Nanobody edits against a bacterial DinB-like domain-containing protein

The target is a bacterial DinB-like domain-containing protein.

Target sequence: MSILGSKLDELNTTVAHLIDVYRALPDPDVPVYELWSAKDVLVHLTFWHESFARNLDDLVNGRKPSPLKGRLIDLNQGGVDAMAHLSLADVLGRFEAAHAIIQANIFNPTLTLIPYKKGSRDYTPEEHLDIVNAHINEHLRDVRKALKR

Starting nanobody, numbered sequentially along the chain: QVQLQESGGGLVQAGESLRLSCAASGGTSSIVKMGWFRQAPGKEREFVASIKWSSGSTYAMDFVKGRFTISRDNSKNTLYLQMNSLKPEDTAVYYCAARSRDFSDRYSDFGVYWGQGTQVTVSS

Predicted complex (target, then binder):
Amino acid sequence: MSILGSKLDELNTTVAHLIDVYRALPDPDVPVYELWSAKDVLVHLTFWHESFARNLDDLVNGRKPSPLKGRLIDLNQGGVDAMAHLSLADVLGRFEAAHAIIQANIFNPTLTLIPYKKGSRDYTPEEHLDIVNAHINEHLRDVRKALKR
Amino acid sequence: QVQLQESGGGLVQAGESLRLSCAASGGTSSIVKMGWFRQAPGKEREFVASIKWSSGSTYAMDFVKGRFTISRDNSKNTLYLQMNSLKPEDTAVYYCAARSRDFSDRYSDFGVYWGQGTQVTVSS
């Protein structure tokens, strides 16, 4: 198993757990963070997952990627606002579609460095998978904690 | 920066009503959601109810459903909590909170501003 393959397996396990929790979610409006519901958390994760998938798809098809631009605070809130009208099922479907694009492209041998957002450095595929896995795990842990209350 | 000022707390008898207010000022165009939390002595702060600022959609915890109503007046940038059928277990400091687009630049920081709190005491 390659290092990249091992890191994708870790991420796939994390994603499977996230999907299972959200498919069984009794109330998408349960608060997870102060004034952020479980649905808001999934929207936030989906927004960044779609950005990663889009940048990968552009790179492997020889297109110039368009990483997200602006301050993190504005991007995070803007992502949540943009999907606020969608159902939980629709948001989850978008997350799954983005994840499939990541799985299809992450092993492409033409990949070297992948942009994250304007103003940050670019990262290797291995680094991106670690960042995304840690981000999802952090939120998944907090969602599970909120559901046990 | 968003600043929040609660009012309307006090001492009441079980079964009575109170209406809490929270006036928001500074940076109020950035507010996306507001809510009420409470903290009883020796307990952790707990979520009570919230309202999406632009749409008016509300969410309230089961322990207050039917008794507490959250509302807002956008023209006055004011959040309300109408508390009916108060019980001694509702005794707590009640805090107003606002989620705003102008929080820190870390994605895990959700940009919540807090008021100073208003005491509600319900005697039997």

All structures and binding outcomes described here come from computation, and none has been measured.

The first mutant, Ala97Gly/Asp109Glu, is predicted to bind far more tightly than the starting nanobody, which has no reliable placement on the target. Both edits lie in CDR3. Gly97 grazes the target's Leu35, while Glu109 rests against its Leu72 and forms a backbone hydrogen bond with its Asn76. Added flexibility or the longer side chain may help the loop settle, but the effects cannot be separated. This mutant becomes the current lead.

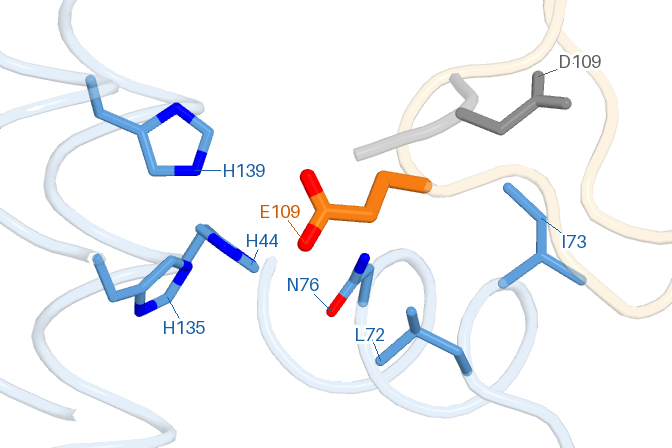
Asp109Glu near Leu72, Ile73 and Asn76, with the old side chain in gray, the new one in orange and target residues in blue. In every panel, a dashed line is a polar contact in that particular model; the text counts only contacts that most of the models share.

With Arg99Glu/Gly111Thr, also in CDR3, predicted affinity is much lower. In the current lead, Arg99 forms a salt bridge with the target's Asp40, lies against Leu35 and Trp36, and hydrogen bonds to the Leu35 backbone and Gln77. Gly111 makes a backbone hydrogen bond with the target's Trp36. The mutant has no dependable pose, plausibly because glutamate repels Asp40 or threonine crowds a close backbone approach.

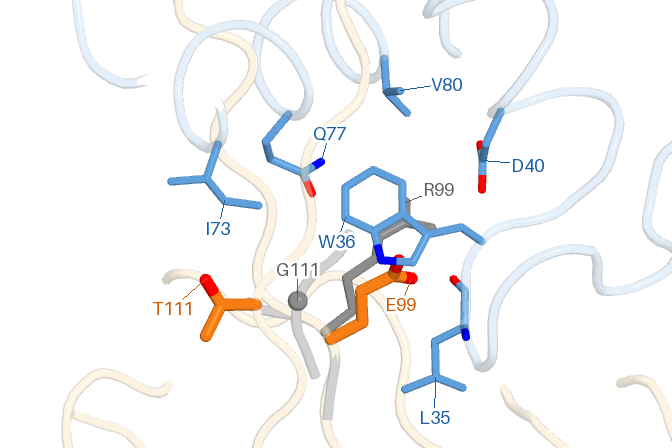
Arg99Glu/Gly111Thr laid onto the earlier pose, near target Leu35, Trp36, Asp40 and Gln77.

Phe103Tyr/Tyr107Arg outperforms the current lead in silico and replaces it. In CDR3, Tyr103 keeps the phenylalanine's packing on the target's Ile73 but loses a backbone hydrogen bond to its Arg71. Neither residue at position 107 touches the target consistently, so these contacts do not explain the gain.

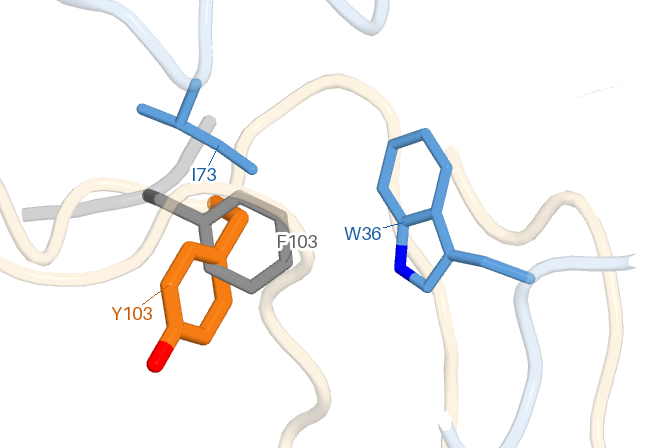
Phe103Tyr beside target Trp36 and Ile73.

Tyr59Pro/Val112Gln is strongly disfavored by the calculation. Tyr59, in CDR2, ordinarily lies along the target loop bearing Asp27, Asp29, Val30 and Pro31, and Val112, in CDR3, meets the target's Leu35. No convincing complex remains. Proline lacks the broad aromatic face and glutamine is a polar partner for leucine, so either edit could be responsible.

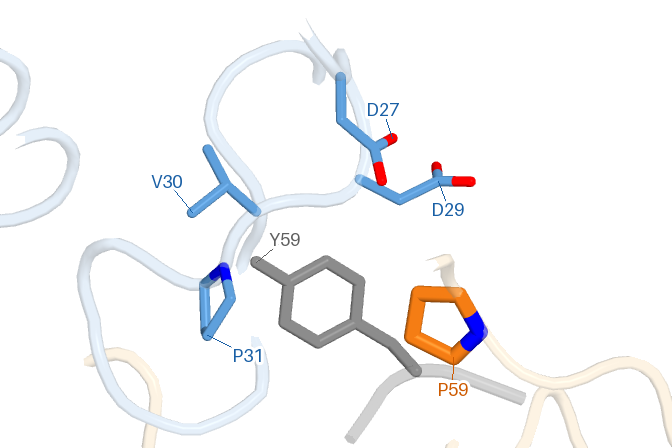
Tyr59Pro laid onto the earlier pose, beside target Asp27, Asp29, Val30 and Pro31.

The single edit Phe110Gly greatly lowers predicted affinity. This CDR3 phenylalanine packs against the target's Tyr33, Trp36, His44 and His139, whereas glycine only brushes Ile73. The nanobody's Lys52 and Arg99 also lose their salt bridges to Asp29 and Asp40. New contacts from its Tyr59 to Asp27 and its Met61 to Pro31 do not compensate. The ring thus appears to steady the wider interface.

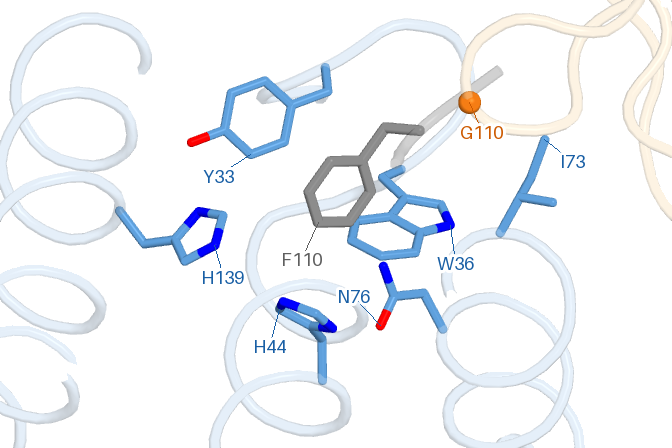
Phe110Gly among target Tyr33, Trp36, His44 and His139.

Ala98Thr/Arg99Pro is predicted to bind far more weakly, and its placement is uncertain. Ala98 in CDR3 has only a marginal contact with the target's Leu35, so the likelier cause is position 99. Proline cannot reproduce arginine's salt bridge to Asp40 or its long reach across Leu35 and Trp36, and it restricts the backbone.

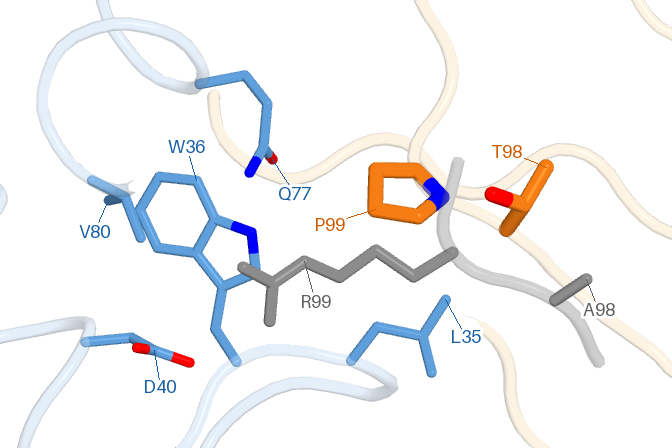
Ala98Thr/Arg99Pro near target Leu35, Trp36 and Asp40.

Ser104Gly/Phe110His underperforms in silico. In CDR3, Gly104 retains only a faint contact with the target's Arg71, where serine made a backbone hydrogen bond. His110 still packs on the target's Tyr33 and Trp36 but no longer on His44 or His139, while the nanobody's Arg99 and Tyr103 gain packing on Gln77. The loss is milder than with Phe110Gly, suggesting that a smaller, more polar ring does part of phenylalanine's job.

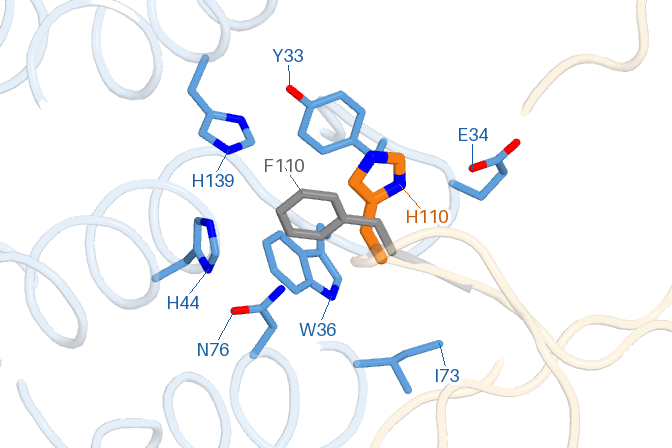
Phe110His among target Tyr33, Trp36, His44 and His139.

For Ser104Asp/Phe110Lys, at the same positions, predicted affinity is far lower and no reliable pose emerges. Aspartate might have complemented the target's Arg71, the partner of Ser104, but any such benefit is hidden. Lysine probably fits poorly against the aromatic target residues that surrounded Phe110.

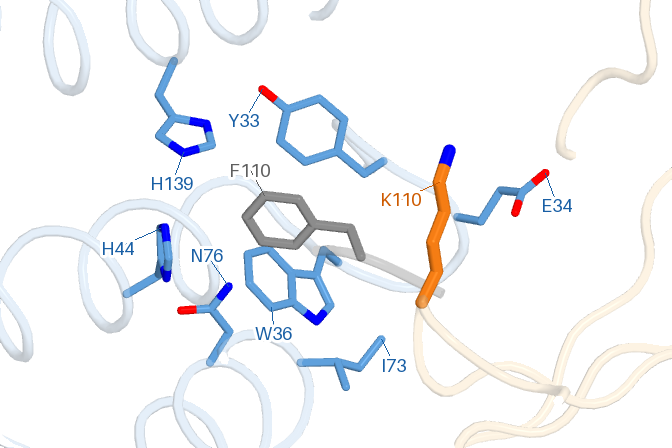
Phe110Lys near target Tyr33, Trp36, His44 and His139.

The calculation also heavily disfavors Glu109Asp/Phe110Gly, which cannot be placed with confidence. Glu109 had rested on the target's Leu72 and bonded through its backbone to Asn76. Because removing the Phe110 ring is already very costly alone, this mutant says little about shortening the acidic side chain.

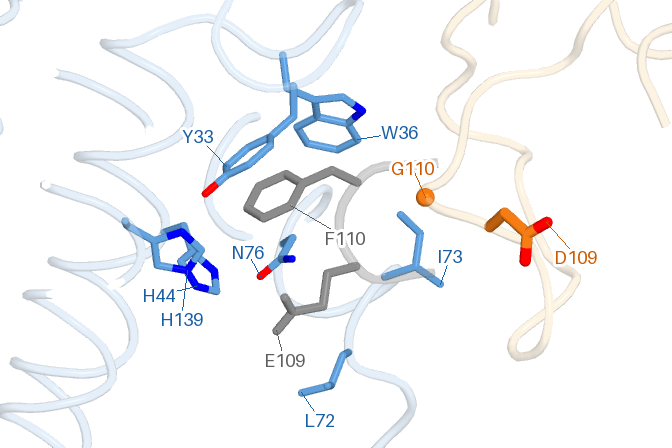
Glu109Asp/Phe110Gly laid onto the earlier pose, near target Tyr33, Trp36, Leu72 and Asn76.

Arg99Trp/Ser104Thr falls far below the current lead in silico, with no settled binding mode. Tryptophan offers a surface for the target's Leu35 and Trp36 but no charge for Asp40, which suggests that bulk cannot substitute for arginine. Threonine may also disturb the backbone bond from position 104 to the target's Arg71.

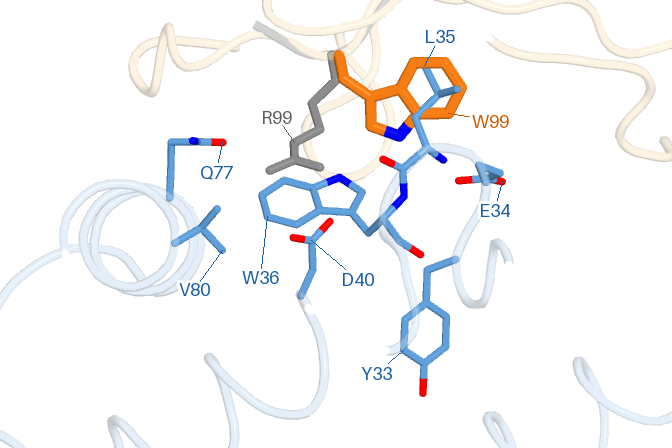
Arg99Trp laid onto the earlier pose, near target Leu35, Trp36 and Asp40.

Ser50Asn/Gly97Asn is predicted to bind much more weakly. Ser50 in CDR2 and Gly97 in CDR3 each make only slight contact with the target's Leu35, yet the mutant loses its defined pose. Their small size may be what matters, since larger polar side chains could crowd the leucine.

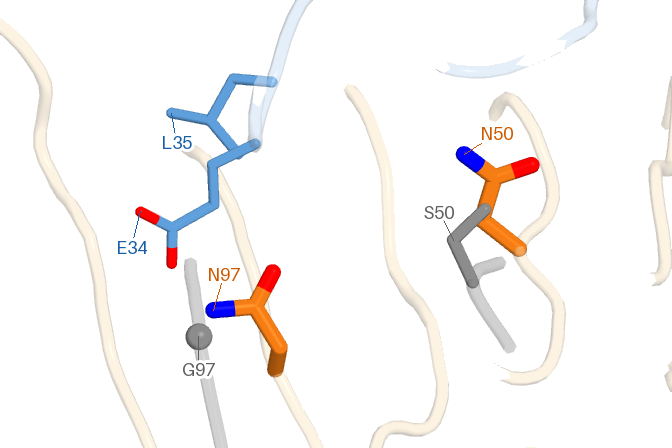
Ser50Asn/Gly97Asn near target Glu34 and Leu35.

Predicted affinity drops sharply for Phe110Pro/Val112Met, which likewise lacks a trustworthy pose. Proline removes the ring that lay against the target's Tyr33 and Trp36 and constrains CDR3. Methionine keeps the hydrophobic character that Val112 presented to the target's Leu35, but its own effect cannot be read from this pair.

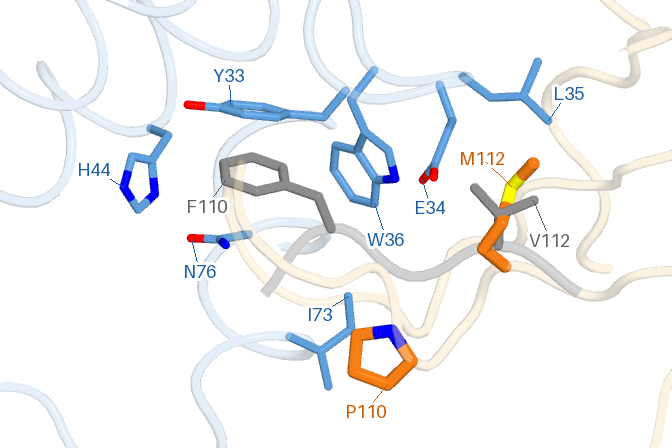
Phe110Pro/Val112Met laid onto the earlier pose, near target Tyr33, Leu35 and Trp36.

Lys33Trp/Arg101His underperforms by a wide margin in silico, and the complex becomes ill defined. Lys33 in CDR1 had packed on the target's Leu35, while Arg101 in CDR3 had packed on its Gln77 and paired with its Asp81. Tryptophan may be too bulky, and a shorter, mostly neutral histidine is unlikely to keep the salt bridge.

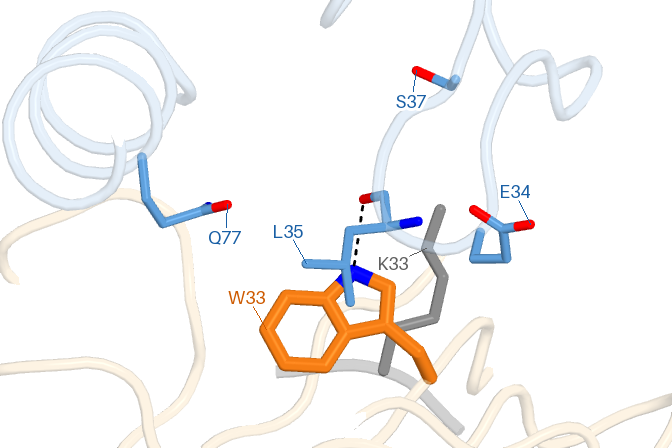
Lys33Trp near target Glu34, Leu35, Ser37 and Gln77.

Arg106Ser is favored by the calculation and becomes the current lead. The CDR3 arginine only skimmed the target's Arg71, and serine has no persistent contact. Elsewhere, the nanobody's Tyr103 gains packing on Asp74 and Gln77 and its Ser108 hydrogen bonds to Glu34, although Phe110 leaves His139. The benefit therefore seems indirect, perhaps because removing a positive charge near Arg71 lets the loop resettle.

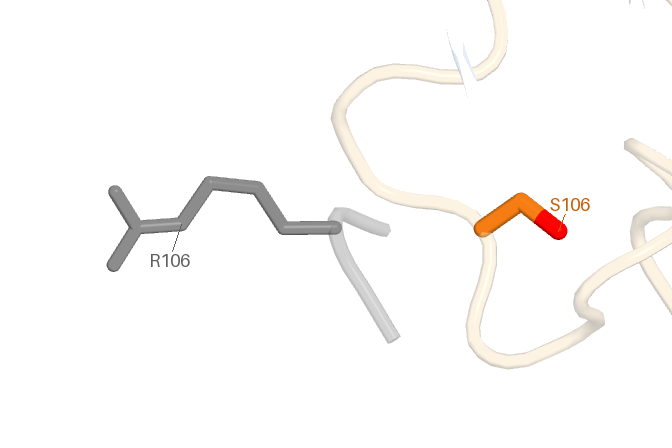
Arg106Ser with the old nanobody laid onto the new pose, and no target residue close enough to draw.

Predicted affinity is higher with Tyr103Lys/Glu109Gln, which is carried forward. Tyr103 had packed on the target's Ile73, Asp74 and Gln77 and hydrogen bonded to Asp74, whereas lysine keeps only the Asp74 packing. Position 109 lightly touches the target's Ile73 before and after. Salt bridges appear from the nanobody's Asp105 to Arg71 and from its Arg107 to Asp74, although Arg107 also nears the like-charged Arg71. The nanobody's Lys33, Tyr59 and Met61 lose packing on Leu35, Asp27 and Arg149, respectively. A more positive CDR3 may suit this acidic surface, but neither edit can take the credit alone.

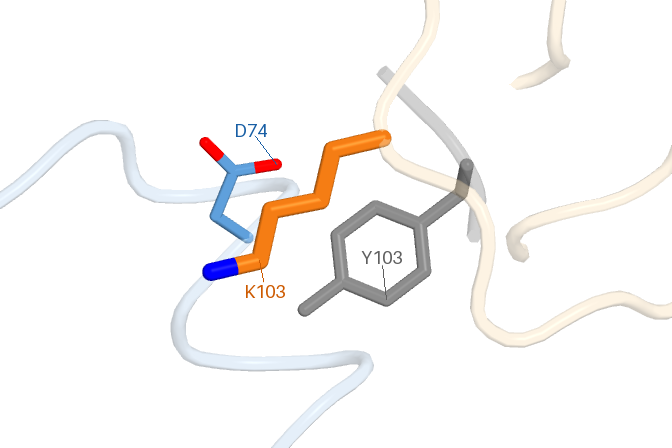
Tyr103Lys beside target Asp74, with the old nanobody laid onto the new pose.

Ser100Gly/Arg107Asn is predicted to bind far more weakly than the current lead. In CDR3, Gly100 only grazes the target's Gln77, where serine made a backbone hydrogen bond. Asn107 has no lasting contact, giving up arginine's salt bridge to Asp74, packing on Ile73 and hydrogen bond to Gln77. The nanobody's Lys33 gains a salt bridge to Asp40, but its Asp105 loses the one to Arg71 and its Phe110 loses a backbone bond to Trp36, suggesting that the disturbance spreads along the loop.

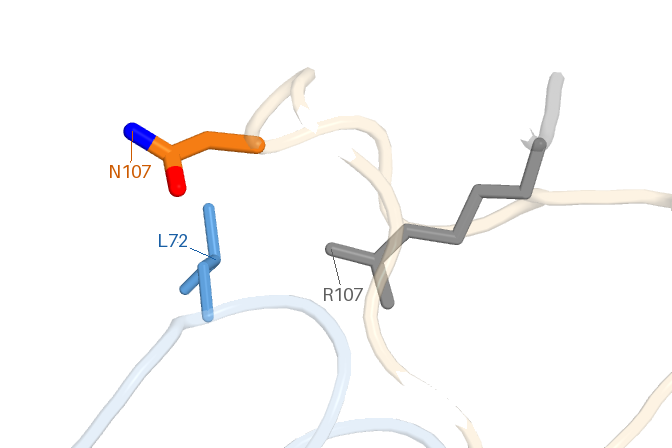
Arg107Asn near target Leu72, with the old nanobody laid onto the new pose.

With Lys33Tyr/Phe110Asp, predicted affinity is far lower and the pose is unreliable. In the current lead, Lys33 hydrogen bonds to the backbone of the target's Leu35, and Phe110 packs on its Tyr33, Glu34 and Trp36. Aspartate would replace that ring with a negative charge near Glu34, and tyrosine may be unable to reproduce lysine's bond.

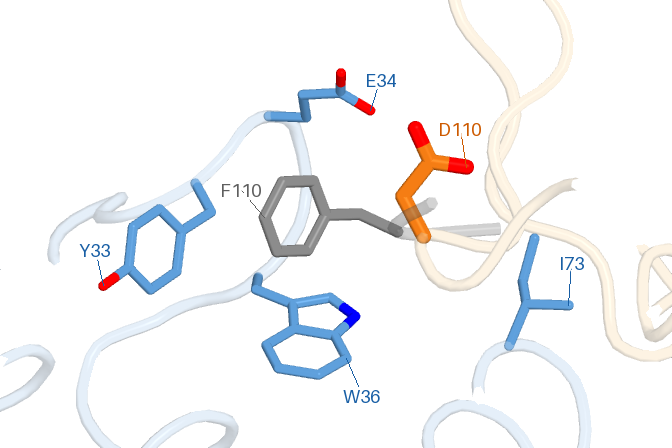
Phe110Asp laid onto the earlier pose, near target Tyr33, Glu34 and Trp36.

Arg107Asn/Val112Ala is disfavored by the calculation. Asn107 again forfeits the contacts with the target's Ile73, Asp74 and Gln77, and Ala112 trades valine's packing on Leu35 for a glancing contact with Glu34. The nanobody's Tyr59 regains Asp27. The loss is smaller than with Ser100Gly/Arg107Asn, hinting that Ser100 matters too, although neither mutant isolates position 107.

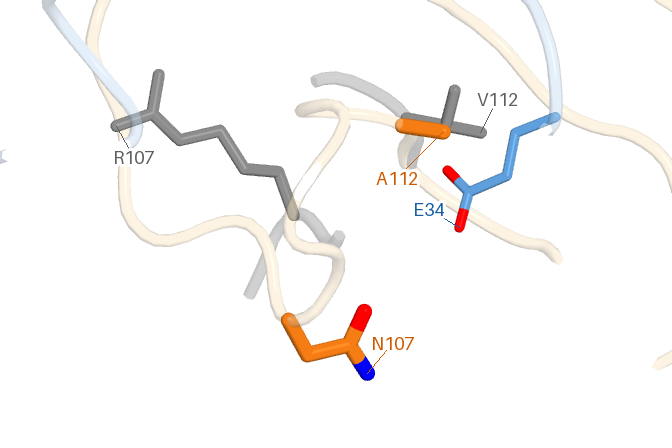
Arg107Asn/Val112Ala near target Glu34, with the old nanobody laid onto the new pose.

The best design overall combines Ala97Gly/Phe103Lys/Arg106Ser/Tyr107Arg/Asp109Gln. It has a confidently modelled interface and is predicted to bind far more tightly than the starting nanobody.

Final sequence: QVQLQESGGGLVQAGESLRLSCAASGGTSSIVKMGWFRQAPGKEREFVASIKWSSGSTYAMDFVKGRFTISRDNSKNTLYLQMNSLKPEDTAVYYCGARSRDKSDSRSQFGVYWGQGTQVTVSS

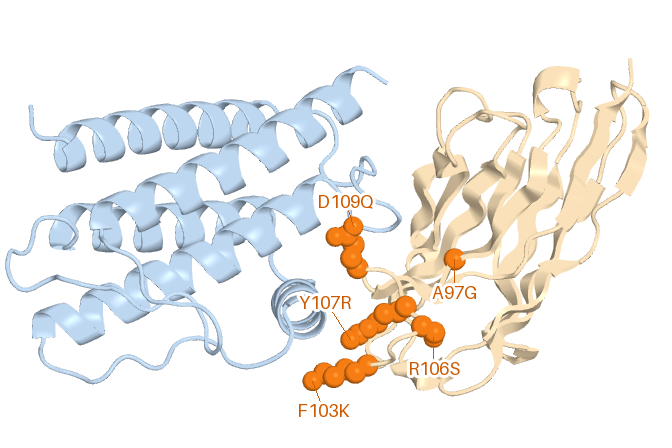
The final complex, with the target in pale blue, the nanobody in pale orange and side chains that differ from the start as orange spheres.

The predictions favor a binder that encloses the target's loop from Tyr33 to Trp36. The clearest requirement is an aromatic ring at nanobody position 110, with phenylalanine the best of those tried. Around the target's Leu35, they favor hydrophobic Val112, slender Lys33 and small residues at 50 and 97, although that evidence comes from paired edits. The nanobody's Tyr59, Phe47 and Met61 cover the target's Pro31, and its Phe37 and Trp114 pack on Glu34.

Around this core, the models favor complementary charges. The nanobody's Arg99 pairs with Asp40 and Asp81, Arg107 with Asp74, Lys52 with Asp29, Arg45 with Glu34, and Asp105 with Arg71, while its Ser100 and Ser108 hydrogen bond to Gln77 and Glu34. Serine is preferred to arginine at position 106. The predictions argue against losing the ring at 110, removing the positive charge at 99 or 107, placing proline at contact positions, and crowding the target's Leu35 with larger side chains.